# Mutations in an antibody Fv modelled against a Rickenella mellea protein

A methionine at the very end of the target chain lies between the heavy and light variable domains of the starting antibody Fv. The target is a Crinkler effector protein N-terminal domain-containing protein from Rickenella mellea, and the sequence used may be just one domain of it. All structures and outcomes here come from prediction, and none from a binding experiment.

Target sequence: MATPVGLIAHLPGEEEPFYVEVDLSALISGLKSKVQEARKHTALNGVHPDDLNLWKLEPPMRTVDLCARLSEMDISEFGVEMPSEDPVLNWFPTQPTSCVHFVVELGHFM

Starting Fv: VH: QVQLVQSGSEVKKPGASVTVSCKASGYKFLFTYVHWVRQAPGQGLEWIGWIRVLNSEANYGQKFEDRVSMTRETSISTAYMELRSLRSDDTAVYYCLTFMFSDSGIKSYWGQGTLVTVSS VL: DIQMTQSPSTLSASVGDRVTITCRASQTISDSLAWYQQKPGKAPNILIYKADFLANGVPARFSGGGSGTEFTLTISGLQPDDFATYYCQQSYSSPSTFGQGTKVEIK

In silico complex, binder last:
Amino acid sequence: MATPVGLIAHLPGEEEPFYVEVDLSALISGLKSKVQEARKHTALNGVHPDDLNLWKLEPPMRTVDLCARLSEMDISEFGVEMPSEDPVLNWFPTQPTSCVHFVVELGHFM
Amino acid sequence: QVQLVQSGSEVKKPGASVTVSCKASGYKFLFTYVHWVRQAPGQGLEWIGWIRVLNSEANYGQKFEDRVSMTRETSISTAYMELRSLRSDDTAVYYCLTFMFSDSGIKSYWGQGTLVTVSS
Amino acid sequence: DIQMTQSPSTLSASVGDRVTITCRASQTISDSLAWYQQKPGKAPNILIYKADFLANGVPARFSGGGSGTEFTLTISGLQPDDFATYYCQQSYSSPSTFGQGTKVEIK
Repeated sequence: MATPVGLIAHLPGEEEPFYVEVDLSALISGLKSKVQEARKHTALNGVHPDDLNLWKLEPPMRTVDLCARLSEMDISEFGVEMPSEDPVLNWFPTQPTSCVHFVVELGHFM
Repeated sequence: QVQLVQSGSEVKKPGASVTVSCKASGYKFLFTYVHWVRQAPGQGLEWIGWIRVLNSEANYGQKFEDRVSMTRETSISTAYMELRSLRSDDTAVYYCLTFMFSDSGIKSYWGQGTLVTVSS
Repeated sequence: DIQMTQSPSTLSASVGDRVTITCRASQTISDSLAWYQQKPGKAPNILIYKADFLANGVPARFSGGGSGTEFTLTISGLQPDDFATYYCQQSYSSPSTFGQGTKVEIK
């Protein structure tokens, strides 16, 4: 039986993070699909899941702390890009607490 | 309000280099790609390459790969394109641009363009 | 490189007409096709992405179609504001490439 994990995502340009659920047995490509589905009627309308890059935050942080860090540092200093072919379980083996867990980046689009 | 402001026009001699800057404001610069596109006078559009602001990864058109460098400075929200070994057929308007999510789909934002003239 | 060929090169039409611009790719690009509008003296702006999605703020009289190697941009009920040059662009394979452009002239 699939065991879901609940994750909190930040989409740059939005004030509020948003919640997605994904099966631990899924790949990160499946998480991208859940992200797109969650925002498909607004910011991700017409955006294919494969056009999304997801960055796990290490550690998870509130949106205000993320914004402060990003103004001073490269995200690679506190985040790691999750390859599409990796299992979700490799990146989120347990249910994380209430903070932003990953950031959504639009791919190059061109 | 989203804005990309480019550096001013340049006149160069063949063999020189030029650097065009692109200062972003009104959005999360770090989570975007900056593309560079040029347009020779009376001609169509030509893609040069992109830089991924988040990590400085860049992808250049093969035609430009040996002569172009794209960089960025996140502390001042500015992208740069350097074109080296200029020749007369590099005379063009150079644009920076980005794509972003918006309420009902994707939107493009373009700089005002920078004319680079290469003449002997 | 993937070559993008537009037709016609120039098109003259009246206000209210329905016009169609065609873009053909030299090999399949799936649906990775965008359309741009450029008015004289200005930067281009995206109209259509992924072959048939309207970009933000684009009037509903614009529509895109096609997939694979043949794509269309249609303007239904041409307006004076639609006088411009239109470019298709593929993002399927590096280097990204543009069509040569189609100039639409209003009579």

Antibody residues carry H: (heavy) or L: (light) and are numbered sequentially along each chain, while target residues have no prefix. Each step mutates the incumbent, the best design so far, and is compared with it. Mutations are carried forward only where stated.

## Step 1: H:p.Phe31Met

H:Phe31, in CDR-H1, rests against a nonpolar patch formed by Pro12, Leu70, Ile75 and Val103. With methionine in its place, predicted binding is much stronger, and the variant becomes the incumbent.

H:Met31 contacts Ile75 and Glu105, so added contact does not explain the gain. A flexible, unbranched side chain may fit this surface more easily than a rigid ring.

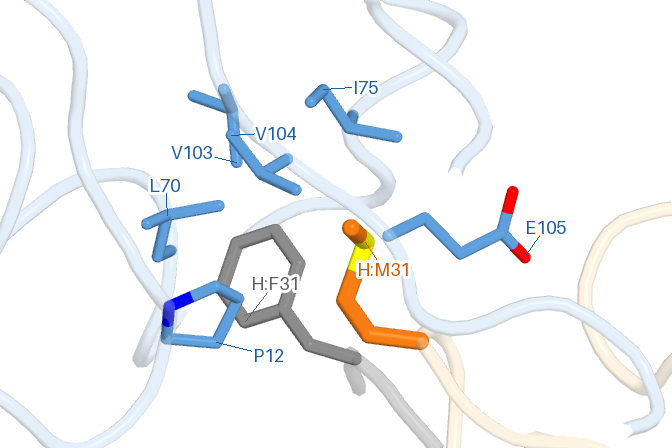
H:p.Phe31Met near Pro12, Leu70, Ile75 and Glu105, with the old side chain gray, the new one orange and target residues blue. Dashes in these pictures mark polar contacts in a single prediction; only those that persist from model to model count as bonds in the text.

## Step 2: H:p.Tyr33Phe + H:p.Leu54Ala + L:p.Ser91Gly

H:Tyr33 (CDR-H1) hydrogen-bonds to Asn53 and lies against Gly107 and His108. H:Leu54 (CDR-H2) contacts Trp55 and Ile75, and L:Ser91 (CDR-L3) contacts Met110. The combination is predicted to be beneficial, and all three mutations enter the incumbent.

H:Phe33 gives up the hydrogen bond but adds Glu105 to its neighbours. H:Ala54 keeps only Trp55, and L:Gly91 just grazes Met110. Meanwhile, H:Lys28 reaches Pro12 and Cys67, and H:Leu30 reaches Leu70. Trimming side chains may let CDR-H1 settle closer, but no single mutation can be credited.

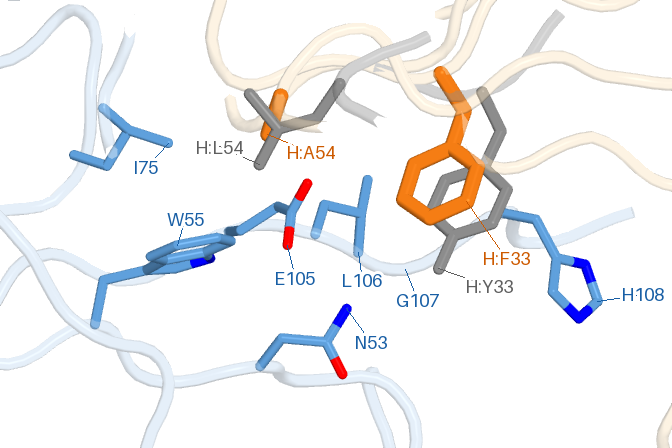
H:p.Tyr33Phe + H:p.Leu54Ala with Asn53, Trp55, Ile75, Glu105 and His108.

## Step 3: H:p.Asp103Pro

H:Asp103, in CDR-H3, makes only glancing contact with Thr42 and Ala43. Proline is predicted to be neutral, so the incumbent stands.

The new residue is just as peripheral. The acidic group apparently contributes little, and the loop seems able to accept proline's restricted backbone here.

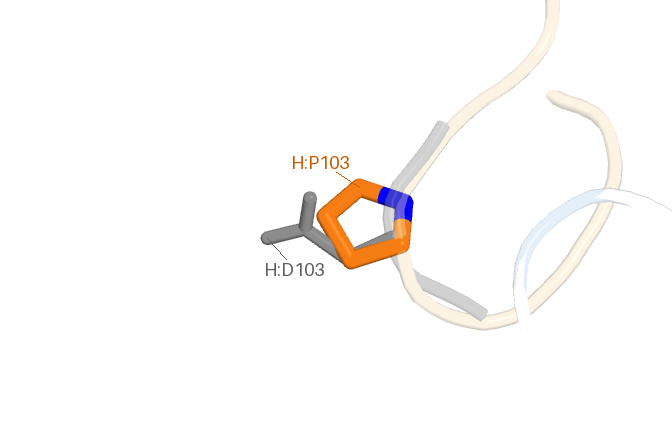
H:p.Asp103Pro, with no target residue near enough to be drawn.

## Step 4: L:p.Ser32Tyr

L:Ser32, in CDR-L1, has no consistent contact with the target. With tyrosine, the modelled interaction gets weaker, and the mutation is dropped.

The ring only brushes His48 and Asp51, while the salt bridge from L:Lys50 to Asp51 disappears, as does the contact of H:Phe101 with Pro12. The added bulk probably disturbs an existing charge pair and offers little in return.

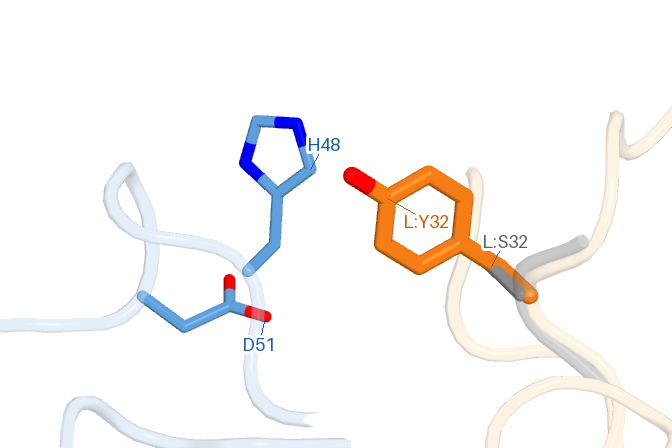
L:p.Ser32Tyr beside His48 and Asp51.

## Step 5: H:p.Ser102Thr

H:Ser102, in CDR-H3, sits at the fringe of Thr42 and Ala43. Threonine leaves predicted binding about the same and is not retained.

The contact remains marginal, which suggests that the extra methyl group finds nothing to fill or obstruct.

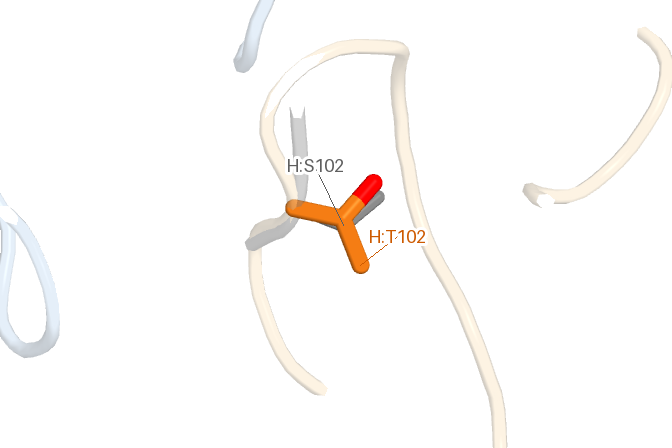
H:p.Ser102Thr, with no target residue within drawing range.

## Step 6: L:p.Gly91Leu

L:Gly91, introduced in step 2, lies just within reach of Met110. The leucine variant is far less likely to bind, by the model, and the incumbent keeps glycine.

L:Leu91 does contact Phe109 and Met110, and a few new contacts appear on the heavy chain. However, L:Tyr49 loses Phe109, L:Asp31 loses its hydrogen bond to His48, and H:Phe101 loses Pro12. Leucine suits these nonpolar partners chemically, but is probably too large for the space and displaces the target's tail.

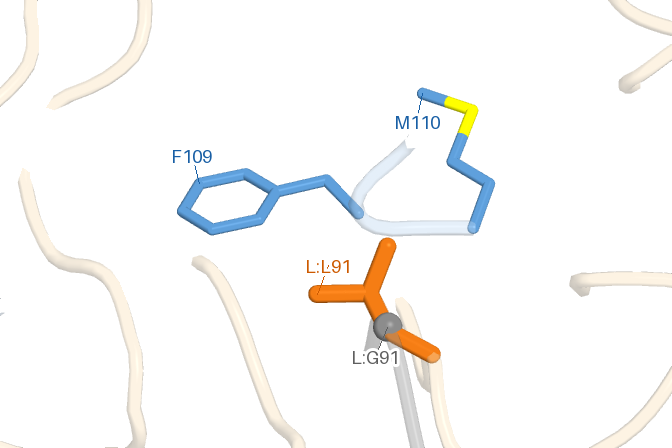
L:p.Gly91Leu next to Phe109 and Met110.

## Step 7: H:p.Arg52Lys

H:Arg52, in CDR-H2, forms salt bridges with Glu81 and Glu105, both on target strands. Lysine makes predicted binding much weaker and is discarded.

Both salt bridges persist, so positive charge alone seems insufficient. Among other shifts, H:Lys28 leaves Pro12 and Cys67, and H:Leu30 exchanges Leu70 for Met73. Arginine's broad guanidinium group may hold the two carboxylates in a geometry that lysine's single amine cannot reproduce.

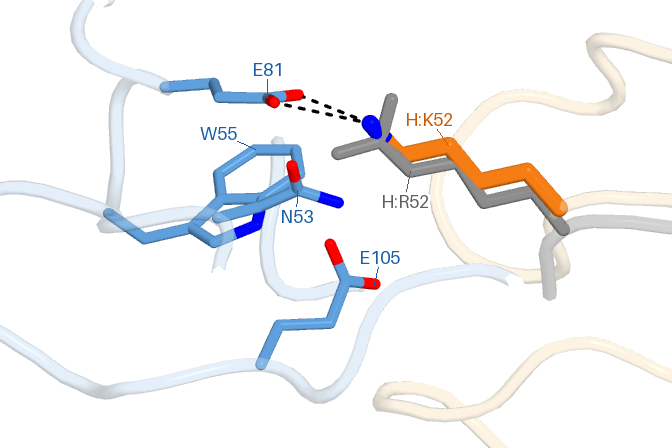
H:p.Arg52Lys with Asn53, Trp55, Glu81 and Glu105.

## Step 8: H:p.Lys28Thr

H:Lys28, in CDR-H1, lies against Pro12 and Cys67. The threonine variant is more likely to bind, by the model, and takes over as the incumbent.

H:Thr28 keeps Pro12 and contacts Leu70 in place of Cys67. A short, uncharged side chain with a methyl group plausibly suits this nonpolar edge better than a long, charged one.

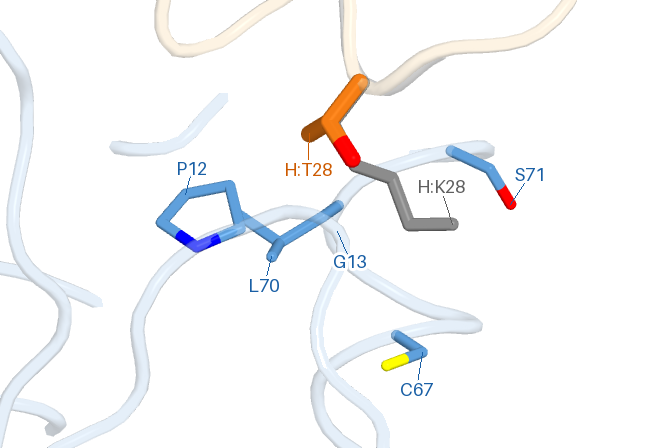
H:p.Lys28Thr near Pro12, Cys67 and Leu70.

## Step 9: H:p.Leu30Trp + H:p.Ser102Pro + H:p.Ser104Asp

H:Leu30 (CDR-H1) contacts Leu70, Asp74 and Ile75. In CDR-H3, H:Ser102 skims Thr42 and Ala43, and H:Ser104 skims Thr42 and Asn45. Together the mutations are predicted to be strongly deleterious, and none is kept.

H:Trp30 spreads across Trp55, Leu70, Ile75, Val103 and Glu105, while H:Met31 loses Trp55 and Leu70, and H:Thr28 loses Pro12. H:Pro102 has no consistent contact, H:Asp104 stays marginal, and H:Asp103 gains a backbone hydrogen bond with Ala43. Tryptophan may crowd out its neighbours, but the CDR-H3 mutations could also be responsible.

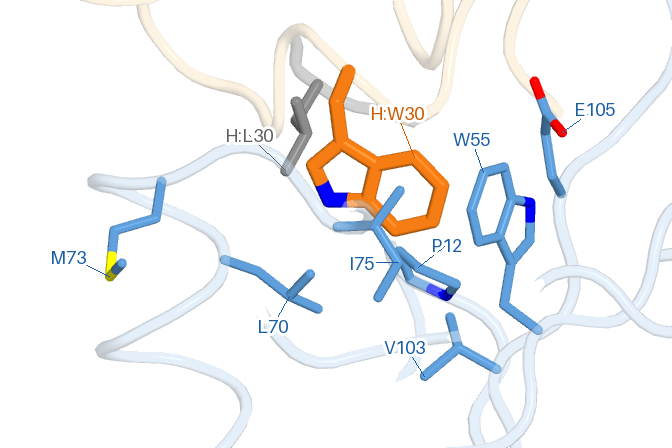
H:p.Leu30Trp among Trp55, Leu70, Ile75, Val103 and Glu105.

## Step 10: H:p.Gly105Leu

H:Gly105, in CDR-H3, forms a backbone-to-backbone hydrogen bond with Thr42. With leucine, the modelled interaction gets much weaker, so glycine stays.

The hydrogen bond is gone, and H:Leu105 only grazes Asn45. H:Phe101 moves off Pro12 and Leu52 and onto Ala43, and H:Phe33 loses Leu106. Glycine probably permits a close approach or backbone conformation that also positions the rest of the loop.

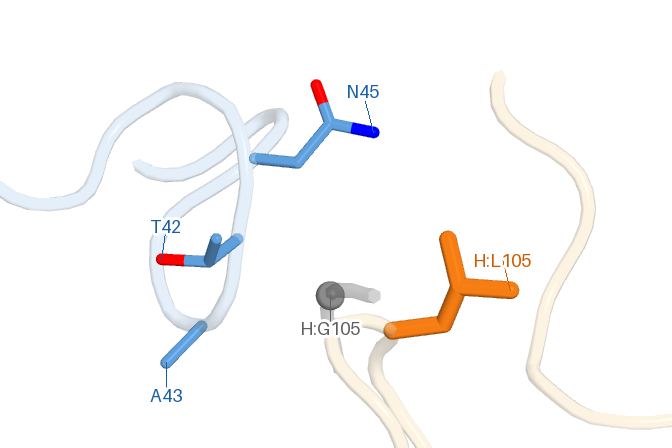
H:p.Gly105Leu beside Thr42, Ala43 and Asn45.

## Step 11: H:p.Phe99Leu

H:Phe99, in CDR-H3, sits against Phe109 and Met110. The leucine variant is about as likely to bind, by the model, and the incumbent is unchanged.

Leucine keeps both partners. Nearby, H:Trp47 loses Met110 and L:Lys50 gains Phe109. Nonpolar contact seems to matter more here than an aromatic ring.

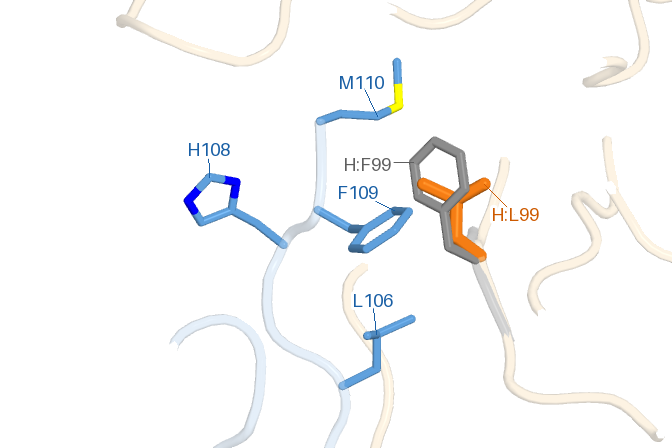
H:p.Phe99Leu with Leu106, His108, Phe109 and Met110.

## Step 12: H:p.Phe101Asp

H:Phe101, in CDR-H3, occupies a hydrophobic pocket lined by Leu11, Pro12, Leu44, Leu52, Val104 and Leu106. Predicted binding is far weaker with aspartate, which is rejected.

H:Asp101 contacts only Leu11 and Ala43 and lies close to the like charge of Glu14. Both H:Phe33 and H:Ile106 lose Leu106. The likely cost combines a vacated pocket, a carboxylate in nonpolar surroundings and charge repulsion.

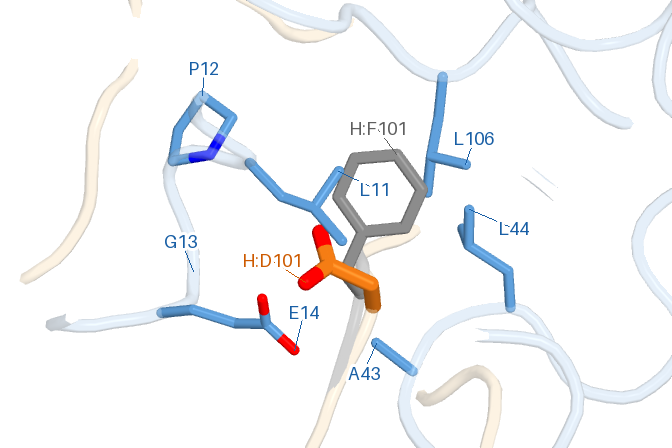
H:p.Phe101Asp near Leu11, Pro12, Glu14, Leu44 and Leu106.

## Step 13: H:p.Asp103Tyr

H:Asp103 still lies at the margin of Thr42 and Ala43. Tyrosine brings no appreciable change in the modelled interaction and is not adopted.

Even this large ring makes only faint contact with the same residues. Together with the proline in step 3, it suggests that the side chain lies largely outside the interface.

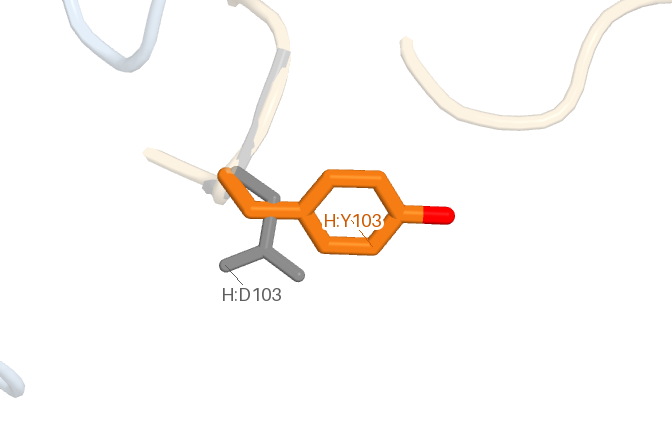
H:p.Asp103Tyr, with no target residue close enough to appear.

## Step 14: L:p.Ser96Ile

L:Ser96, in CDR-L3, has slight contact with Met110. Isoleucine is predicted to be neutral, leaving the incumbent in place.

L:Ile96 meets Met110 more fully and L:Lys50 gains Phe109, but H:Trp47 loses Met110 and H:Phe101 loses Val104. Around an already well-enclosed methionine, one contact may simply replace another.

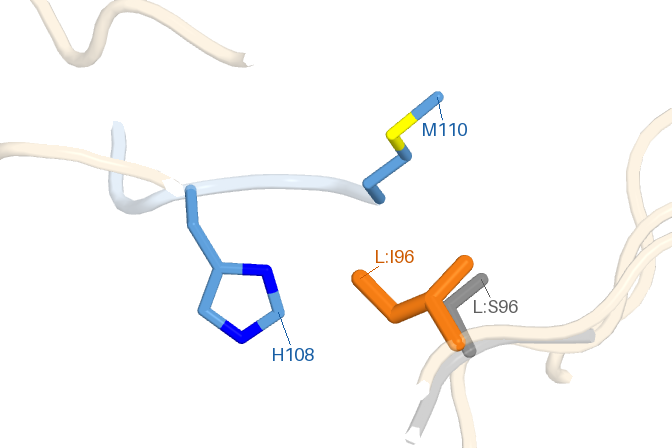
L:p.Ser96Ile next to His108 and Met110.

## Step 15: H:p.Arg52Leu

H:Arg52 pairs with Glu81 and Glu105 in the incumbent. Leucine is predicted to be highly deleterious, and arginine is retained.

The model cannot place this variant on the target with confidence, so its contacts are unknown. Leucine cannot form salt bridges and would presumably leave both carboxylates without their partner. Since lysine also fares poorly, the position appears to need arginine's shape as well as its charge.

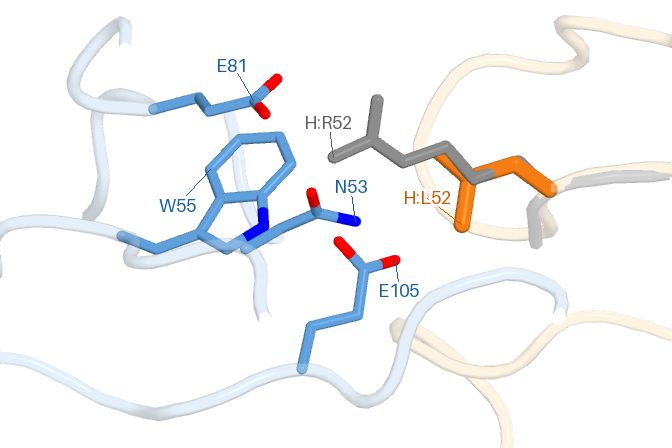
H:p.Arg52Leu laid onto the incumbent's pose, with Asn53, Trp55, Glu81 and Glu105.

## Step 16: L:p.Gly91Ala

L:Gly91 makes minimal contact with Met110. With alanine, predicted binding is essentially unchanged, and the incumbent stands.

The methyl group reaches Met110 without the losses seen with leucine in step 6. There appears to be room for a small side chain, though filling it brings no clear benefit.

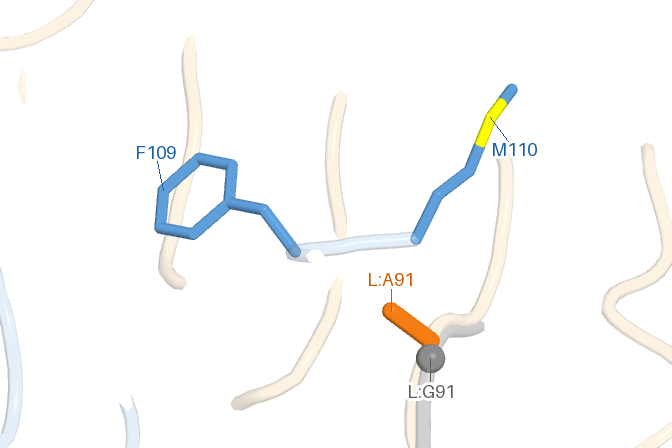
L:p.Gly91Ala beside Phe109 and Met110.

## Step 17: H:p.Phe99Trp

H:Phe99 contacts Phe109 and Met110. The modelled interaction holds about level with tryptophan, which is not carried forward.

H:Trp99 keeps both partners and L:Lys50 gains Phe109, while H:Trp47 and L:Phe98 lose Met110. As with leucine, the target's tail seems to adjust to a hydrophobic residue of a different size.

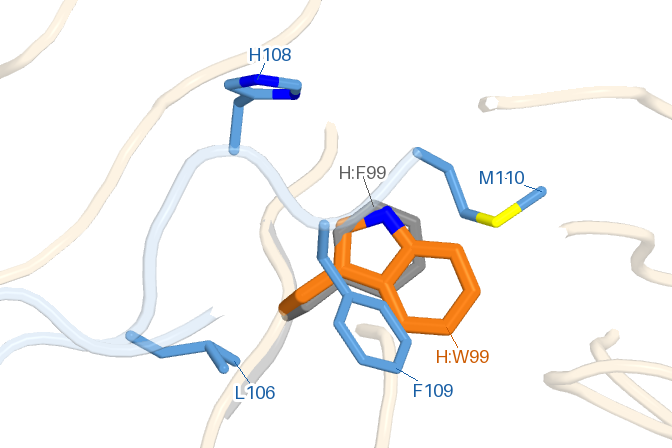
H:p.Phe99Trp with Leu106, His108, Phe109 and Met110.

## Final design

The best design is the incumbent from step 8, carrying H:p.Lys28Thr + H:p.Phe31Met + H:p.Tyr33Phe + H:p.Leu54Ala + L:p.Ser91Gly. Its predicted binding is much stronger than that of the starting Fv, and its interface is modelled with confidence.

Final Fv: VH: QVQLVQSGSEVKKPGASVTVSCKASGYTFLMTFVHWVRQAPGQGLEWIGWIRVANSEANYGQKFEDRVSMTRETSISTAYMELRSLRSDDTAVYYCLTFMFSDSGIKSYWGQGTLVTVSS VL: DIQMTQSPSTLSASVGDRVTITCRASQTISDSLAWYQQKPGKAPNILIYKADFLANGVPARFSGGGSGTEFTLTISGLQPDDFATYYCQQGYSSPSTFGQGTKVEIK

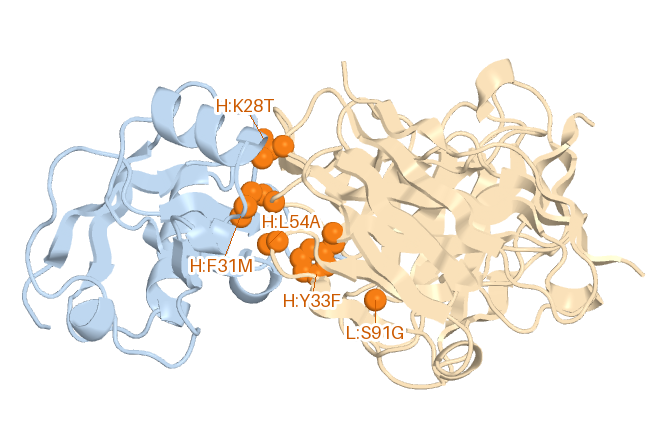
The final complex, with the target pale blue, the Fv pale orange and side chains that differ from the start as orange spheres.

## What the predictions favor against this target

Three heavy-chain positions appear to carry the interface. The predictions favor H:Arg52 between Glu81 and Glu105, a large hydrophobic residue such as H:Phe101 in the pocket around Leu11, Leu52 and Leu106, and H:Gly105 against the backbone of Thr42.

The predicted gains centre on CDR-H1 and the patch around Pro12, Leu70 and Ile75. Flexible H:Met31 and compact H:Thr28 are each favored there, flanking H:Leu30. H:Phe33, H:Ala54 and L:Gly91 are supported only as a group.

The target's tail is held by both chains. The predictions accept leucine, phenylalanine or tryptophan at H:99 and a small residue, glycine or alanine, at L:91. H:His35, H:Trp47, H:Leu97, L:Gln89 and L:Phe98 also surround Met110, but were not varied. H:103 tolerates very different side chains, and H:102 accepts threonine, without predicted gain.

The predictions disfavor lysine or leucine at H:52, an acidic residue at H:101, and bulk at H:105, L:91 or L:32, the last of which borders the salt bridge from L:Lys50 to Asp51. Across the site, they favor side chains that fit without displacing their neighbours over those that merely touch more of the target.